Biochemist: The target is a DUF1857 domain-containing protein from Betaproteobacteria: MQFEHLIRISPADSSQAPALTRQQLWQGLVLRAELPMRFDENITSARIVAREGSVWQREIAFGTLIVHERIELEVEQEVRYHAQATELHPGGSRIMRIEEPEPGVLFVRFIYDMSALTANASEAELARLLPYVKSAYQQADMDTAERIIELIVTGQLTAQ

The starting nanobody, numbered sequentially, is: QVQLQESGGGLVQAGGSLRLSCAASGRTSNIYSMGWFRQAPGKEREFVATVRRKSGETVYADFVKGRFTLSRDNAKNMVYLQMNSLKPEDTAVYYCGALSSDKSSKGSEITIYWGQGTQVTVSS

Structural biologist: Structures and outcomes alike come from computation, not measurement.

Biochemist: The first trial is S108N/T111V/I112L/Y113F, in CDR3. S108 hydrogen-bonds to target H5 and packs against I7 and M142; T111 meets target S10, I112 meets I149, and Y113 has no steady partner. Is the target predicted to be bound more firmly?

Structural biologist: No, about as firmly, so the start remains the incumbent. N108 loses I7 but keeps the H5 bond, suggesting another polar residue can serve.

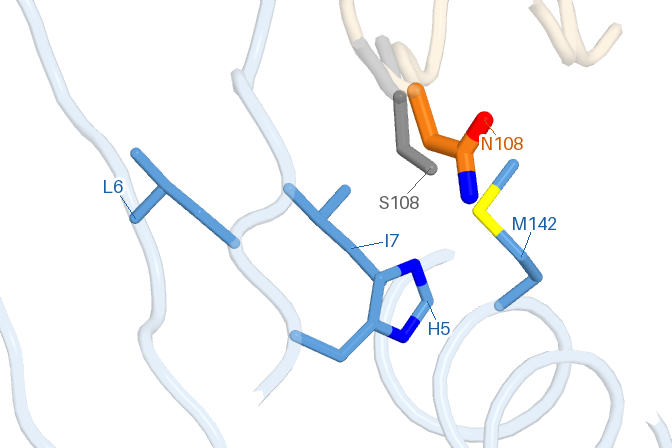
S108N beside target H5, I7 and M142, with the old side chain gray, the new orange and target residues blue. Dashes in these pictures mark polar contacts in a single prediction; the text counts only contacts that most of the models share.

Biochemist: Take R52G/I110L. CDR2's R52 salt-bridges target E150; CDR3's I110 packs against I7 and the M142–I149 helix. Which should bind tighter, variant or incumbent?

Structural biologist: The incumbent. L110 keeps the same partners, while G52 forfeits the salt bridge, a plausible cause, though leucine's shape could also matter.

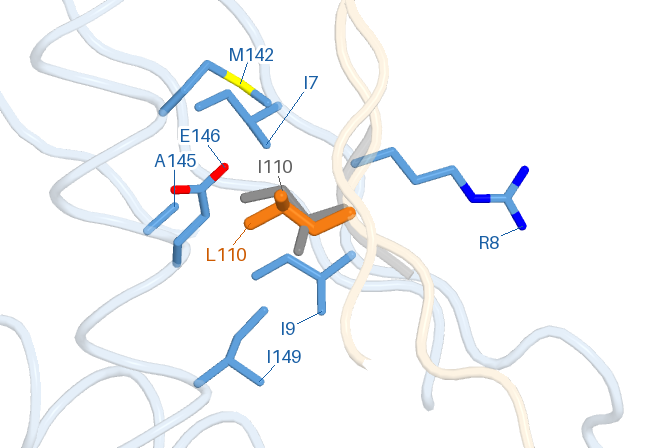
I110L among target I7, M142, A145 and I149.

Biochemist: Would N30A/Y32K/V59N/L99N hold more firmly? CDR1's N30 grazes target E146, Y32 contacts E146 and E150, CDR2's V59 brushes Q156, and CDR3's L99 covers E146, I149 and E150.

Structural biologist: About as firmly, by prediction. N59 hydrogen-bonds to Q156 and N99 to E146's backbone, perhaps offsetting lost packing.

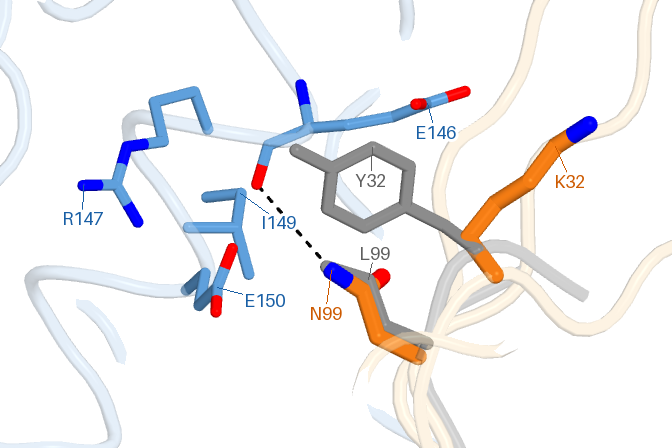
L99N and Y32K near target E146, I149 and E150.

Biochemist: In CDR3, S100 skims target E146 and I112 rests on I149. Does S100A/I112V strengthen predicted binding?

Structural biologist: Yes, and it becomes the incumbent. A100 has no steady partner, and V112 only brushes target S10, A12, I149 and V153. These contacts don't explain the gain.

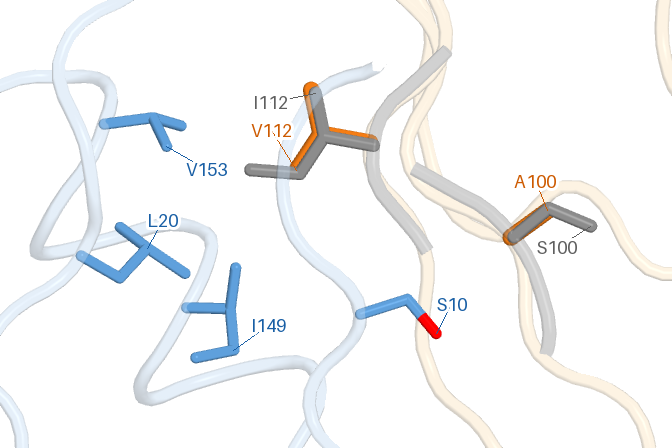
I112V and S100A with target S10, I149 and V153.

Biochemist: Y32F/R52A/S108V/E109H changes the partners of target E146, E150 and H5, plus CDR3's E109, which contacts R8 and S10. Which design do predictions favor?

Structural biologist: The incumbent, by far. H109 still hydrogen-bonds to S10, but A52 loses the salt bridge and V108 the H5 bond. Both polar losses probably hurt.

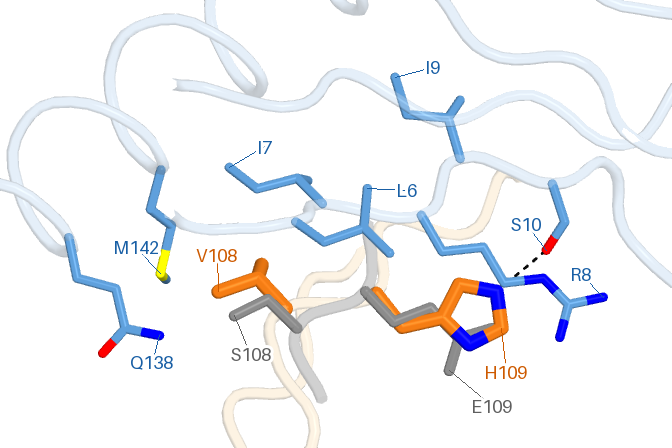
S108V and E109H near target I7, R8, S10 and M142.

Biochemist: Would Y32F/T50D/S108D/T111P improve the modelled grip? Y32 contacts target E146 and E150, CDR2's T50 grazes T154, S108 bonds to H5, and T111 meets S10.

Structural biologist: No, it weakens. D108 preserves the H5 bond, but P111 leaves S10, and D50 puts negative charge near target E150, where repulsion is plausible.

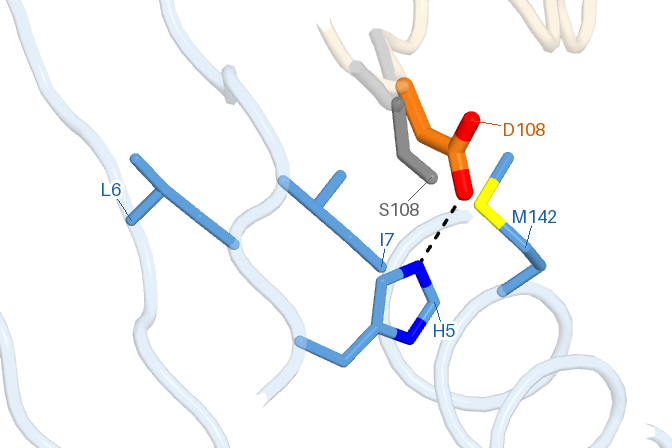
S108D beside target H5, I7 and M142.

Biochemist: V59Y/S108L/E109W/I110W enlarges the residues facing target Q156, H5, R8 and I149, respectively. Is firmer binding expected?

Structural biologist: No, far weaker. The pose shifts: L108 abandons H5, and positions 108 and 110 lose their backbone hydrogen bonds to target R8 and S10. The bulk probably disrupts this strand-like pairing.

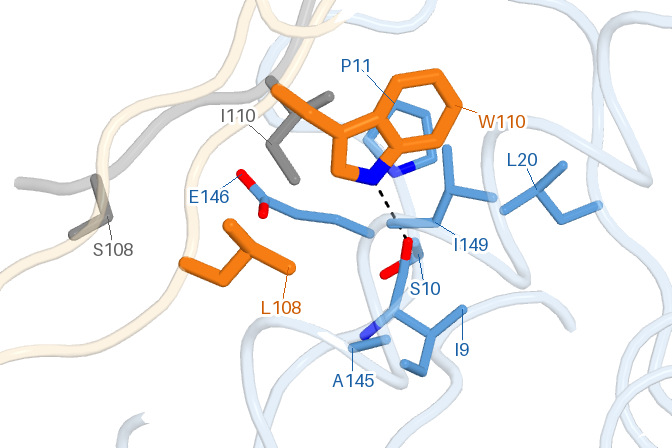
I110W and S108L near target S10, L20 and I149, with the old binder laid onto the new pose.

Biochemist: Consider K103H/S108G. CDR3's K103 now just brushes target Q138 and M142, while S108 bonds to H5. Which design should hold tighter?

Structural biologist: The incumbent, by a wide margin. H103 packs against M142, and G108 makes backbone bonds to target L6 and R8, but the H5 bond disappears again. Glycine may also loosen the loop.

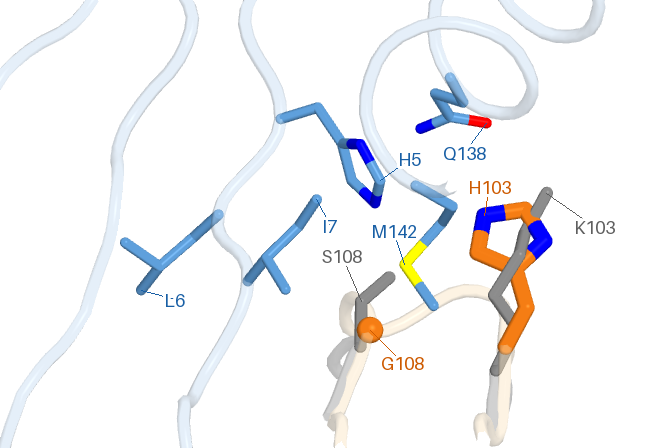
S108G and K103H near target H5, Q138 and M142.

Biochemist: Would I110L/V112T hold more firmly? I110 lies between target I7 and the helix, and V112 lightly touches I149 and V153.

Structural biologist: Less firmly, in the prediction, although L110 adds target I9 and M142. Both leucine variants fare worse, hinting that branching next to the backbone suits this extended stretch, but neither isolates it.

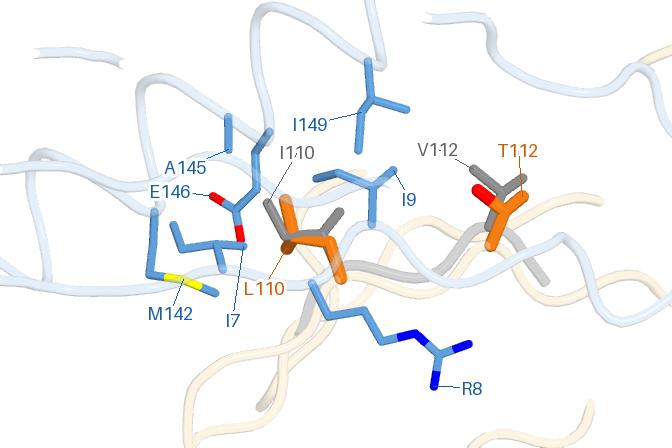
I110L and V112T with target I7, I9, M142 and I149.

Biochemist: R52 pairs with target E150 near positively charged R147, and K103 skims Q138 and M142. Does R52K/K103R tighten predicted binding?

Structural biologist: Yes, and both substitutions carry forward. K52 retains the salt bridge, while R103 hydrogen-bonds to target S135, Q138 and Q139 and packs against M142. Arginine's reach and multiple donors probably help.

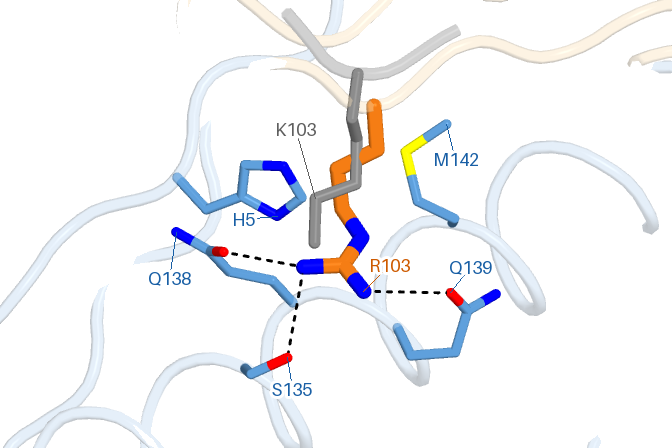
K103R with target S135, Q138, Q139 and M142.

Biochemist: Next is S108D/E109T/I110V/V112I. The old residues contact target H5; R8 and S10; I7, I9 and the helix; and V153, respectively. Which design is predicted to bind better?

Structural biologist: The incumbent. D108 keeps H5, but T109 loses the S10 hydrogen bond, V110 packs only against E146, and I112 reaches target L20 and I149. Thinner packing at 110 may contribute.

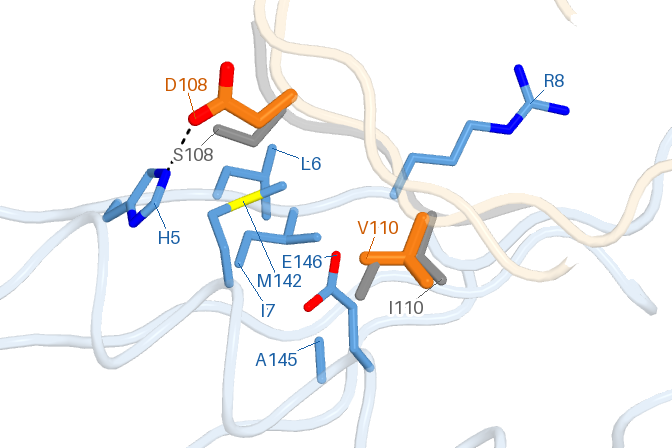
I110V and S108D near target H5, I7 and E146.

Biochemist: Would E109T/T111S hold more firmly? E109 hydrogen-bonds to target S10, and T111 packs against it.

Structural biologist: The computed hold is about the same. T109 still lies against target R8 and S111 grazes S10, so that hydrogen bond seems dispensable.

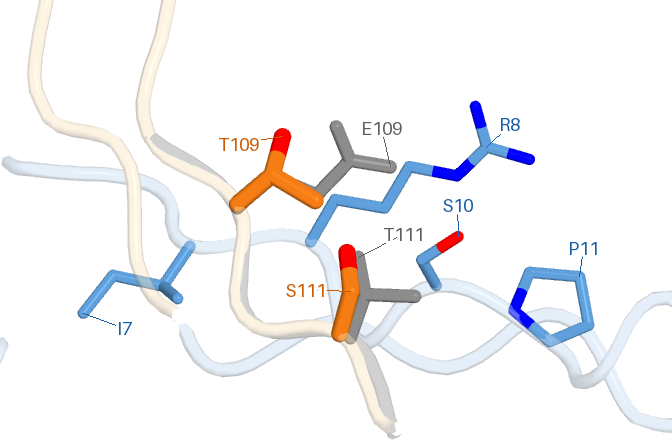
E109T and T111S beside target R8 and S10.

Biochemist: CDR1's S33 brushes target E150, and V112 sits against V153. Should S33V/V112E bind more firmly?

Structural biologist: No, less firmly. V33 has no steady contact, and E112 trades V153 for target A12. A charge probably suits this hydrophobic patch poorly.

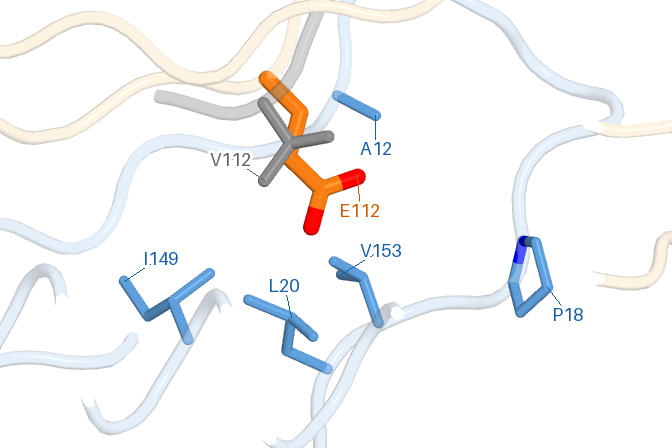
V112E near target A12, I149 and V153.

Biochemist: Consider Y32L/E109T/I110V/T111S. Y32 contacts target E146 and E150, E109 and T111 meet S10, and I110 spans I7 to I149. Which design do predictions prefer?

Structural biologist: The variant, which becomes the incumbent. L32 keeps E146, while V110 retains its backbone bonds and packs against A145, E146 and I149. E109T/T111S alone changes little, pointing toward L32, V110 or the combination, though no added contact explains it.

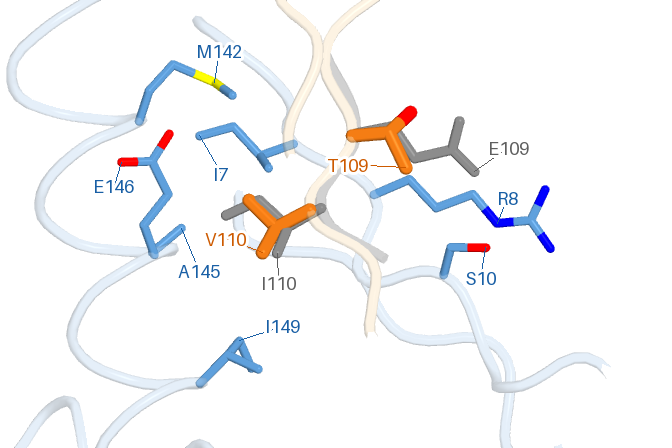
I110V and E109T with target R8, S10, A145 and I149.

Biochemist: Would D102N/S108D strengthen the modelled hold? CDR3's D102 skims target M142, and S108 bonds to H5.

Structural biologist: It stays about level. N102 remains peripheral and D108 keeps the H5 bond, so aspartate probably isn't the main problem in its earlier combinations.

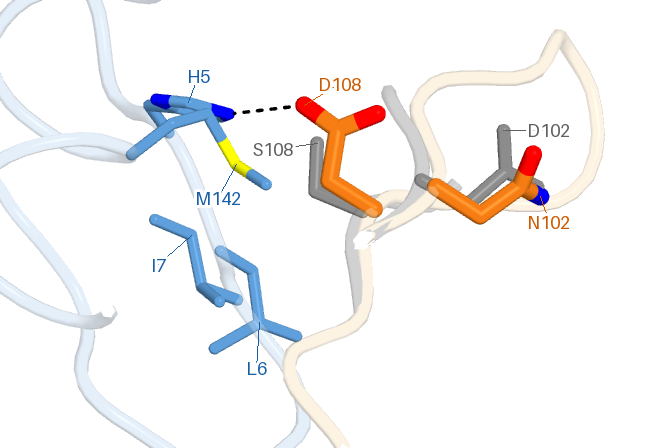
S108D and D102N near target H5 and M142.

Biochemist: V59 and D102 only graze target Q156 and M142. Does V59M/D102S make predicted binding firmer?

Structural biologist: No, much the same. M59 packs against Q156 and S102 still skims M142, suggesting tolerant edge positions.

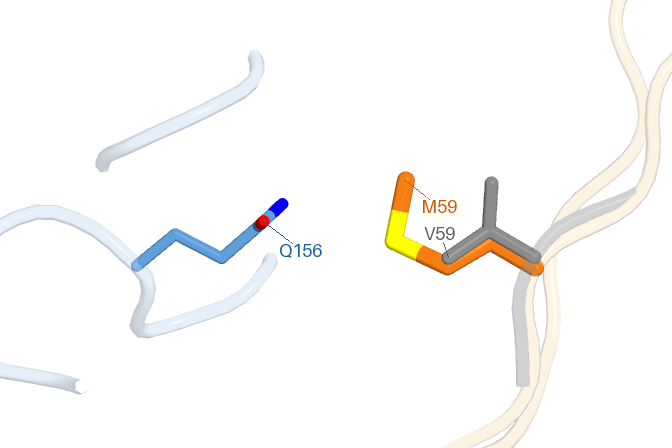
V59M beside target Q156.

Biochemist: Which design is best overall?

Structural biologist: The one carrying Y32L/R52K/S100A/K103R/E109T/I110V/T111S/I112V, predicted to bind far better than the start: QVQLQESGGGLVQAGGSLRLSCAASGRTSNILSMGWFRQAPGKEREFVATVKRKSGETVYADFVKGRFTLSRDNAKNMVYLQMNSLKPEDTAVYYCGALASDRSSKGSTVSVYWGQGTQVTVSS

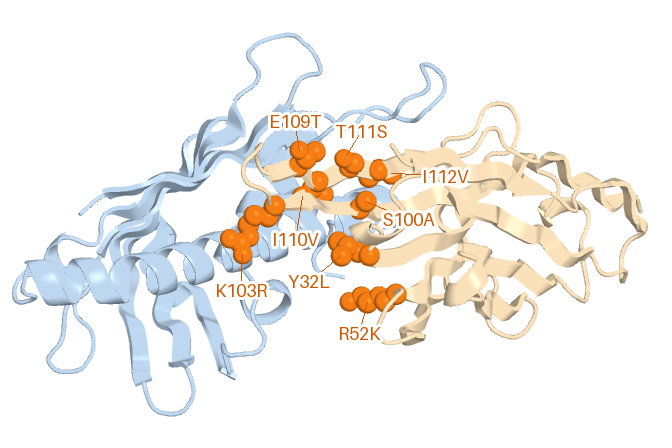
The final complex, target pale blue and binder pale orange, with changed side chains as orange spheres.

Biochemist: What does this target want from a binder?

Structural biologist: The predictions favor a CDR3 whose positions 108 and 110 pair through their backbone with target R8 and S10. They favor a small polar residue at 108 bonding to H5, valine or isoleucine at 110 against the helix, valine at 112, and arginine at 103 reaching Q138 and M142. A positive residue at 52, near target E150, also seems useful.

In the final model, binder L32 and S101 meet target E146, L99 meets I149, and framework F37, F47 and W114 cover V153, T154 and A17–P18.

The predictions disfavor losing the H5 bond, bulk across 108–110, leucine at 110, and acids at 50 or 112. Because every trial combines substitutions, these individual preferences remain inferences.